Side-chain changes in a nanobody against a Haemophilus ANR family regulator

The target was an ANR family transcriptional regulator from Haemophilus, possibly a single domain of it: MRPTYKTYAESAVKAEKKGHYLEAAKNWADAKRHTAVQKNIEYCQHRIDFCERHHFRLKSMGEINEKTPASRNV

The starting binder was a nanobody (VHH): EVQLVESGGGLVQPGGSLTLSCAASGFIPSFVPNAWYRQAPGKKRELVAGIGNSGYLHYMDSVKGRFTISRDNAKNSVYLQMNSLRAEDTAVYYCARYTIDETTGGEVTHWGQGTLVTVSS

Computed backbone of the complex, before any changes:
């Protein structure tokens, strides 16, 4: 089964939902290479930019040194 | 194996300029975001500037308008032009590359050894 635009775009969306923005950006870049539709190309580029912006925003925030799993279920 | 080598640090007077360079060697996945971090004695390492695969530019607030990050992908090199330097910019500066494989939050996988920048009268 060959990867398609849809396959990469779905993988990118899944990565965004996990907050894995560099993984998402790579999958959007792969999706972009698997389409000739200009609107899809532009959409992928906008998502790449969004993902990279959020990656750096997360890295610029104070580093979290509290890894307390007890509060996760709220 | 990837190695990052920084250069261009040194002693400079307030208001001066320096250009930091970071050359990467070894096999490097293409289109990986790059960053400069710095660490002053007794302080946490902090993100100074980043450049995304798409050319997105990020700067910490205190360096906006004074520092410029750039990248030459053909040379696998990243640069930090630092202008209007202030005493508070004194730190060891580290070049960093992120990974995009695996399920991490885009952690730094490669650090340079660091280059010291001292801004002092």
């Amino acid at each position: 089964m060959r990867p398609t635009y849809k396959t990469y775009a779905e993988s990118a969306v899944k990565a965004e939902k996990k907050g894995h923005y560099l993984e998402a950006a790579k999958n959007w870049a792969d999706a972009k290479r698997h389409t000739a539709v200009q609107k899809n190309i532009e959409y992928c580029q906008h998502r790449i930019d969004f993902c990279e912006r959020h990656h750096f925003r997360l890295k610029s925030m104070g580093e979290i040194n509290e890894k307390t799993p007890a509060s996760r279920n709220v | 194996e990837v190695q990052l080598v920084e250069s261009g640090g040194g002693l400079v007077q307030p208001g001066g300029s320096l250009t930091l360079s970071c050359a990467a060697s070894g096999f490097i996945p293409s289109f990986v975001p790059n960053a400069w971090y710095r660490q002053a004695p007794g302080k946490k390492r902090e993100l100074v500037a980043g450049i995304g695969n798409s050319g997105y530019l990020h700067y910490m607030d205190s360096v906006k308008g004074r520092f410029t990050i750039s990248r030459d992908n053909a040379k696998n090199s990243v640069y930090l032009q630092m202008n209007s330097l202030r005493a508070e910019d004194t730190a060891v500066y580290y070049c960093a590359r992120y990974t995009i494989d695996e399920t991490t939050g885009g952690e730094v996988t490669h650090w340079g050894q660091g280059t010291l920048v001292t801004v002092s009268s």

The site was largely helical. In the binder, numbered sequentially rather than by an antibody scheme, Pro33 of CDR1 and Tyr98 and Ile100 of CDR3 lay against target Leu22. Binder Pro33 and Tyr98 also met target Phe56, as did Tyr56 and His58 of CDR2. Beside this hydrophobic patch, binder Asn53 and Ser54 hydrogen-bonded to target Glu52. Nothing here was measured: every structure was computed, and every effect on binding reflects a prediction model's assessment of the interface. Each mutant was made from, and compared with, the best design so far, called the incumbent.

The first mutant combined Tyr56→Thr, Ile100→Leu and Gly106→Val, and was predicted to weaken binding greatly. Tyr56 had rested on target Glu52, Arg53 and Phe56, Ile100 had touched target Leu22 and Lys26, and the Gly106 backbone had hydrogen-bonded to target Lys59. The mutant could not be placed reliably on the target, and no single change could be blamed.

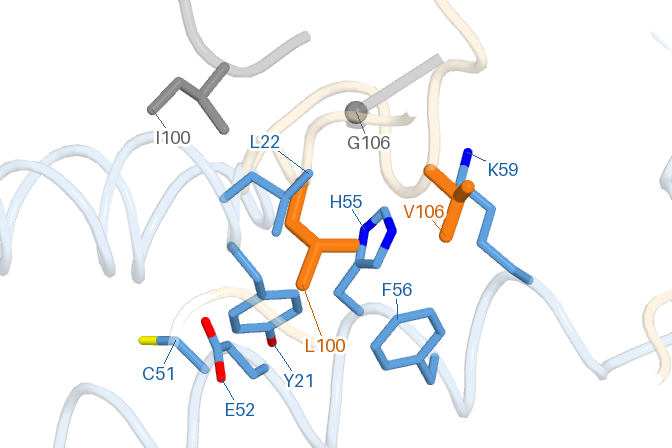
Ile100→Leu and Gly106→Val overlaid on the earlier pose near target Leu22, His55 and Lys59, with old side chains gray, new ones orange and target residues blue. Here and below, any dashes link polar atoms that lie close in one sampled model; the discussion ignores those that don't recur across predictions.

Tyr98→Met was predicted to weaken binding. The tyrosine had spanned target Leu22, His55, Phe56 and Lys59, whereas methionine reached only His55 and Phe56. In this setting the lost coverage apparently outweighed a new salt bridge from binder Glu107 to target Lys59.

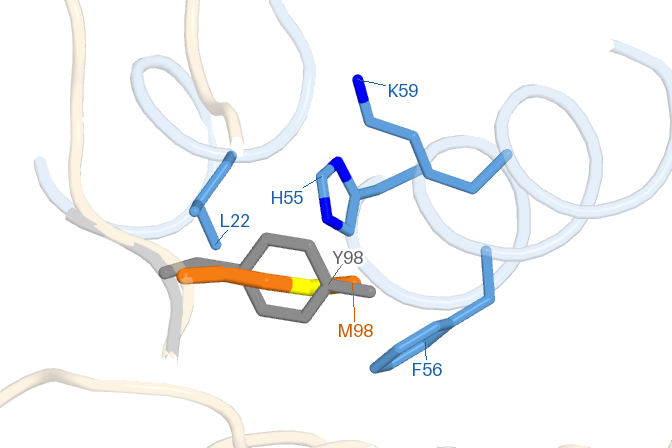
Tyr98→Met beside target Leu22, His55, Phe56 and Lys59, with the old binder overlaid on the new pose.

With Tyr56→Arg, predicted binding weakened. The ring's contacts with target Glu52, Arg53 and Phe56 gave way to contact with target Asp49, and the new positive charge sat near target Arg53. Lost aromatic packing and charge repulsion probably both contributed.

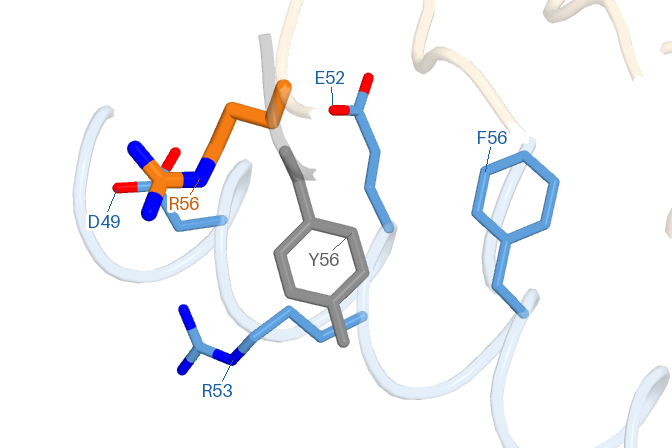
Tyr56→Arg among target Asp49, Glu52, Arg53 and Phe56.

Pro33→Val was predicted to strengthen binding, and this mutant became the incumbent. Valine touched target Leu22 and Phe56 just as proline had, so the contacts alone did not explain the gain. The binder shifted, however, and a branched side chain on a less constrained backbone may have fitted the patch better.

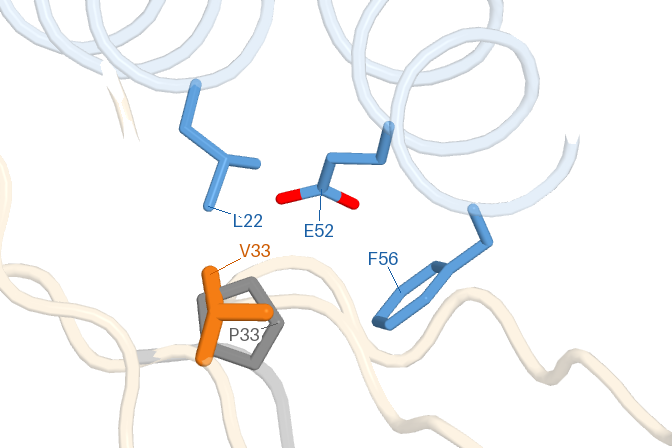
Pro33→Val with target Leu22, Glu52 and Phe56.

Together, Gly50→Ala and Gly52→Ala in CDR2 and Gly105→Lys in CDR3 were predicted to weaken binding. The glycines had only grazed the surface, and their replacements met target Phe56, Glu52 and His20, respectively. Yet the binder moved and its Tyr98 left target His55, suggesting that the added bulk disturbed the existing fit.

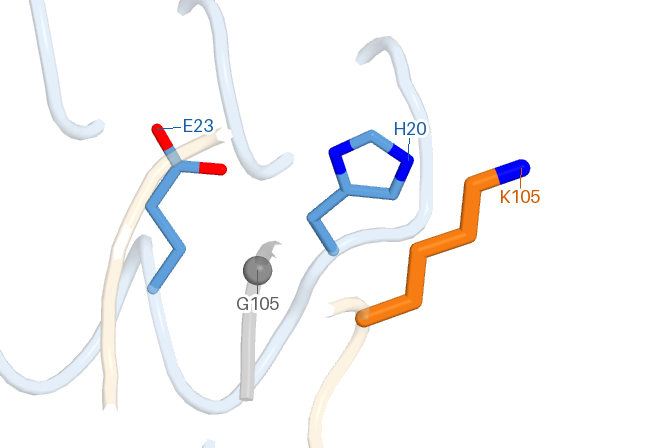
Gly105→Lys near target His20 and Glu23.

A mutant carrying Phe31→Tyr, Gly52→Leu and Gly106→Ala was predicted to weaken binding sharply. In CDR1, Phe31 had covered target Ala25, Lys26 and Ala29; tyrosine gave up Ala29 and hydrogen-bonded to target Glu52. Binder Leu52 pressed on target Glu52 and Phe56, and Ala106 on target Leu22. As the pose changed, binder Asn53 and Tyr56 lost target Glu52, and framework Leu47 lost target Lys59. New contacts seemed to come at the expense of more useful ones.

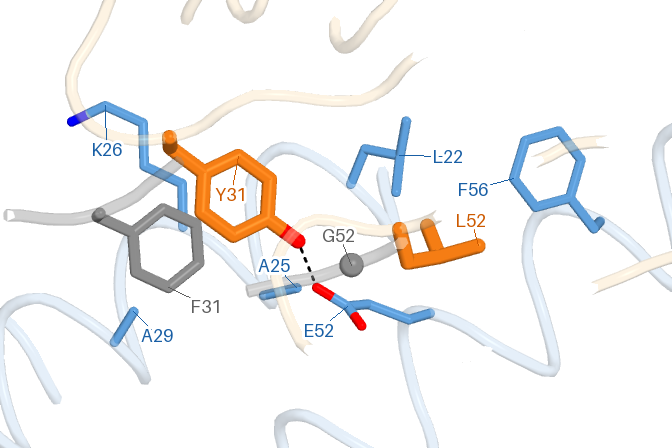
Phe31→Tyr and Gly52→Leu with target Ala25, Lys26, Ala29, Glu52 and Phe56.

Gly52→Tyr, made alone, weakened predicted binding. Where glycine had made little contact, the ring reached target Leu22, Glu52, His55 and Phe56, with hydrogen bonds to His55 and the Phe56 backbone. But the binder shifted, its Val33 left target Phe56, and its Asn53 and Ser54 backbones released target Glu52. A large residue here probably displaced its neighbours.

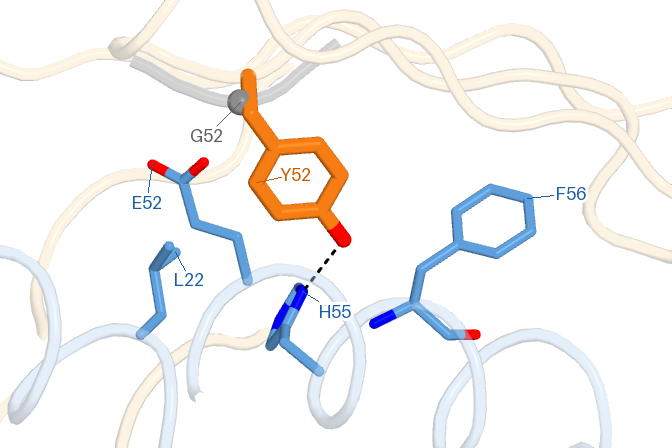
Gly52→Tyr among target Leu22, Glu52, His55 and Phe56.

For His58→Val, Gly105→Tyr and Gly106→Phe together, the prediction was much weaker binding. His58 had leaned on target Phe56, while both glycines had skimmed the surface around target Leu22. No dependable complex emerged, so lost histidine packing could not be distinguished from crowding by the new rings.

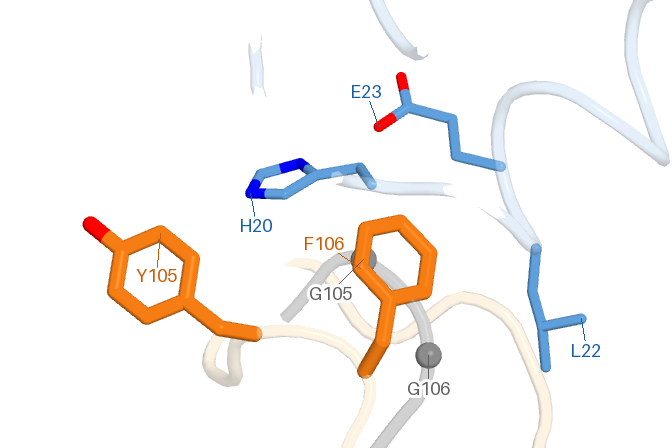
Gly105→Tyr and Gly106→Phe overlaid on the earlier pose near target His20, Leu22 and Glu23.

Glu107→Tyr in CDR3 left predicted binding about the same and was not kept. The salt bridge to target Lys59 became a hydrogen bond, and the ring met target Leu22 and Pro69. In the altered pose, binder Phe31 gained target Leu22 and binder Glu102 paired with target Lys26, while Tyr98 lost target Phe56. Gains and losses apparently cancelled.

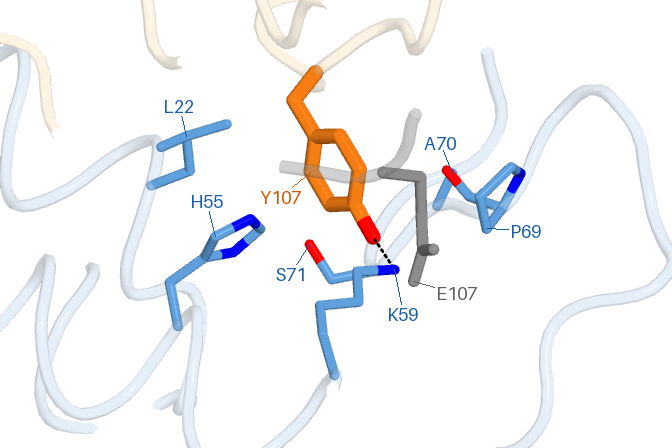
Glu107→Tyr near target Leu22, Lys59 and Pro69, with the old binder overlaid on the new pose.

Combining Phe31→Leu, Gly52→Ala and Tyr98→Glu made little difference to predicted binding, and the incumbent stood. Leu31 lay on target Leu22 and Lys26, Ala52 on target Glu52 and Phe56, and Glu98 traded broad packing for a hydrogen bond to target His55. The binder moved and its Asn53 released target Glu52, but new contacts from binder Tyr37 to target Ile64 and binder Glu107 to target Leu22 may have compensated.

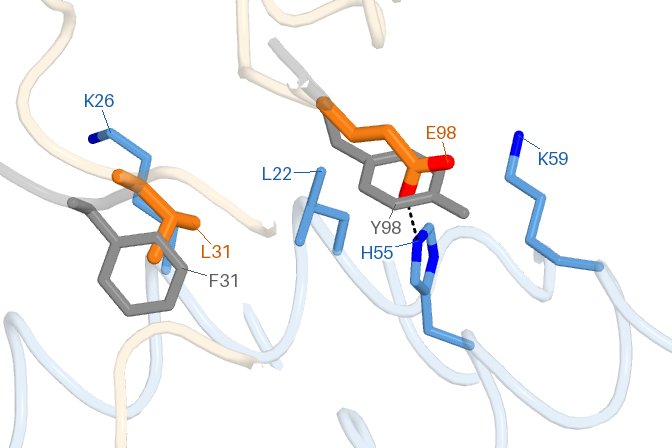
Tyr98→Glu and Phe31→Leu near target Leu22, Lys26, His55 and Lys59, with the old binder overlaid on the new pose.

Gly105→Asn was predicted to leave binding essentially unchanged and was set aside. Asparagine turned a glancing contact with target His20 into packing and a hydrogen bond. Such bonds often yield little, because both partners must give up bonds to water.

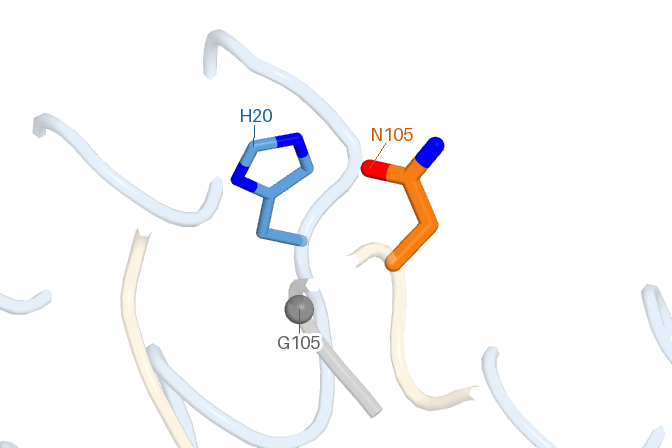
Gly105→Asn beside target His20, with the old binder overlaid on the new pose.

Ile100→Leu, now alone, had no clear predicted effect and was not retained. With a shift in pose, leucine kept target Leu22 and Lys26 but lost target Glu23, which isoleucine touched in the incumbent. Either aliphatic shape seemed adequate.

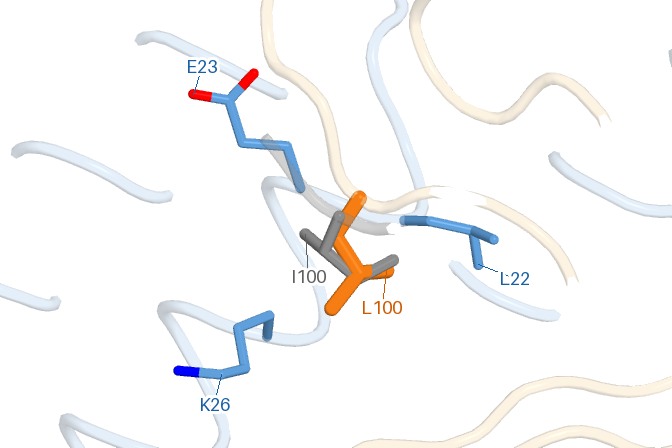
Ile100→Leu against target Leu22, Glu23 and Lys26.

Ser30→Asp in CDR1 left predicted binding much as it was, so the incumbent remained. Neither residue made a lasting contact with the target, and binder Ile100 lost target Glu23 at no evident cost.

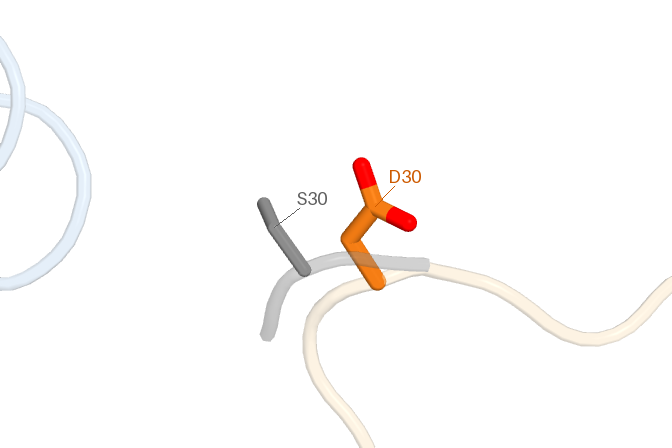
Ser30→Asp, with no target residue near enough to be drawn.

Ser30→Arg, Asn53→Tyr and Tyr98→Met were together predicted to strengthen binding, and all were carried forward. Arg30 reached target Arg33 and lay against it despite their like charges. Tyr53 kept the backbone bond to target Glu52 and added packing on target Ala29, while binder Phe31 gained target Leu22 in the shifted pose. Met98 retained only target His55. Since Tyr98→Met alone had been unfavourable earlier, the gain plausibly came from the other changes, though neither was tested separately.

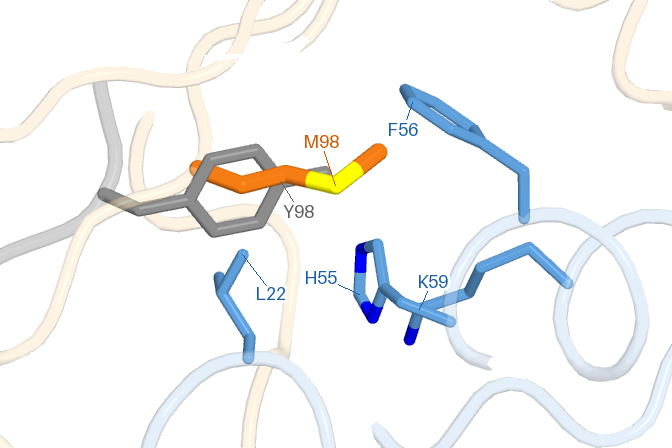
Tyr98→Met with target Leu22, His55, Phe56 and Lys59.

Glu107→Asn scarcely altered predicted binding and was not adopted. The salt bridge to target Lys59 dwindled to faint contact with that residue and target Glu66, suggesting that the bridge contributed little here.

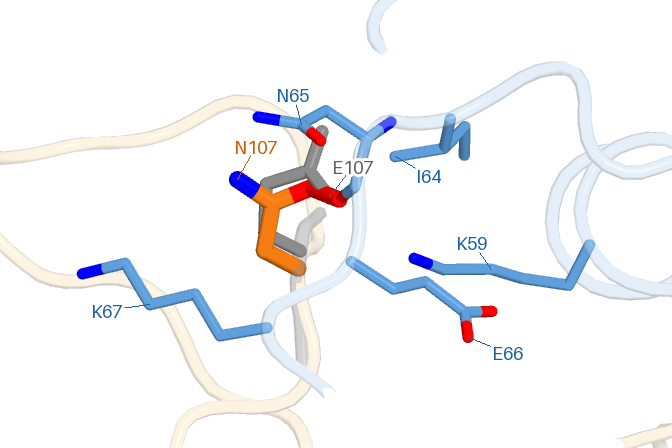
Glu107→Asn near target Lys59, Ile64 and Glu66.

Gly106→Glu was predicted to strengthen binding and gave the new incumbent. Glycine had brushed target Leu22, His55 and Lys59, whereas glutamate had no persistent partner. Elsewhere, binder Glu102 formed a salt bridge with target Lys26 and binder Glu107 settled on target Leu22, although Met98 left target His55. The benefit was probably indirect, through a rearranged CDR3.

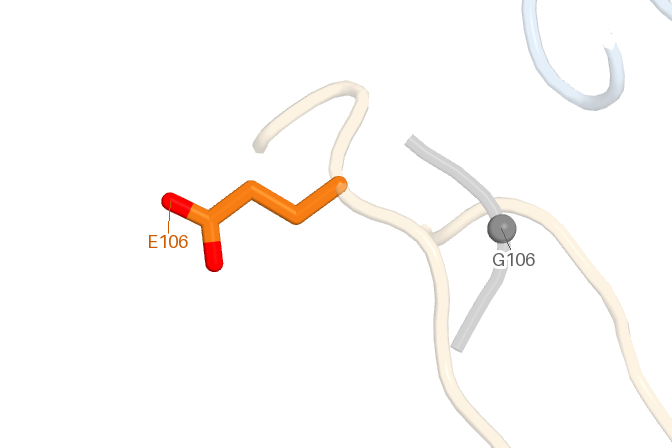
Gly106→Glu, with the old binder overlaid on the new pose and no target residue near enough to be drawn.

Phe31→Ile weakened predicted binding. The ring had stretched across target Leu22, Ala25, Lys26 and Ala29, of which isoleucine touched only Lys26. Alanines leave a shallow surface on a helix, which the shorter, branched side chain apparently could not cover. A new salt bridge from binder Arg30 to target Asp30 did not make up the difference.

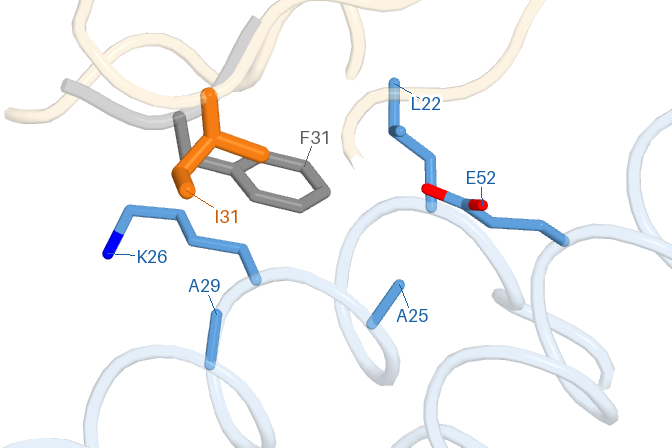
Phe31→Ile facing target Leu22, Ala25, Lys26 and Ala29.

The combination of Phe31→Met, Ala35→Met and Tyr53→Ile was predicted to weaken binding severely. Met31 kept only target Lys26 and Ala29, while Met35 made firmer contact with target Phe56 than alanine had. Ile53 retained the backbone bond to target Glu52 but moved from target Ala29 to Leu22, Ala25 and Lys26. Although binder Met98 regained target His55 and Lys59, binder Arg30 lost target Arg33 and Ser54 lost its hydrogen bond to target Asp49. Removing both rings may have been costly, but the changes were not separated.

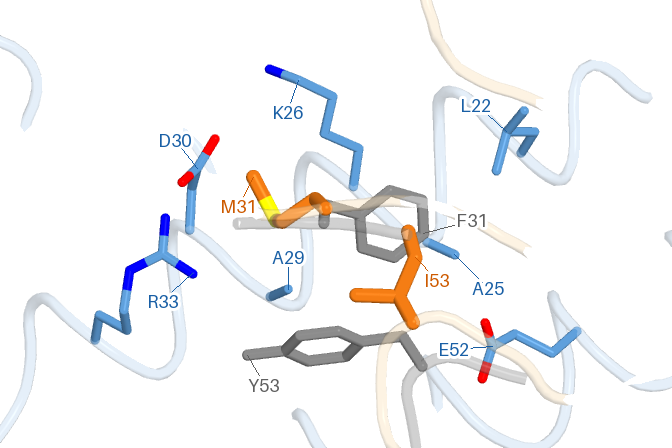
Phe31→Met and Tyr53→Ile with target Leu22, Ala25, Lys26, Ala29 and Glu52.

The best design overall carried Ser30→Arg, Pro33→Val, Asn53→Tyr, Tyr98→Met and Gly106→Glu. Its interface was modelled with confidence, and it was predicted to bind far more strongly than the starting nanobody.

Its sequence was: EVQLVESGGGLVQPGGSLTLSCAASGFIPRFVVNAWYRQAPGKKRELVAGIGYSGYLHYMDSVKGRFTISRDNAKNSVYLQMNSLRAEDTAVYYCARMTIDETTGEEVTHWGQGTLVTVSS

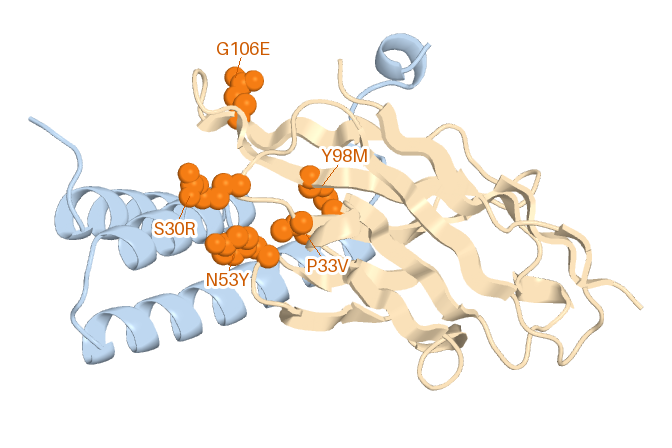
The final complex, with the target pale blue, the binder pale orange and side chains that differ from the start as orange spheres.

The predictions favoured a binder that covered target Leu22, Phe56 and the neighbouring Ala25 and Ala29 while hydrogen-bonding to target Asp49 and Glu52. In the binder, this meant phenylalanine at 31, valine at 33, rings at 56 and 58, and isoleucine or leucine at 100, with Ser54 and the backbone at 53 supplying hydrogen bonds. Binder Arg30, Tyr53 and Met98 were favoured as a group. An acidic CDR3 suited target Lys26 and Lys59, although binder Glu106 seemed to act indirectly and the charge at 107 was dispensable when tested. The predictions disfavoured bulk at binder position 52, arginine at 56 and isoleucine at 31, and gave no reward for filling several glycine positions at once.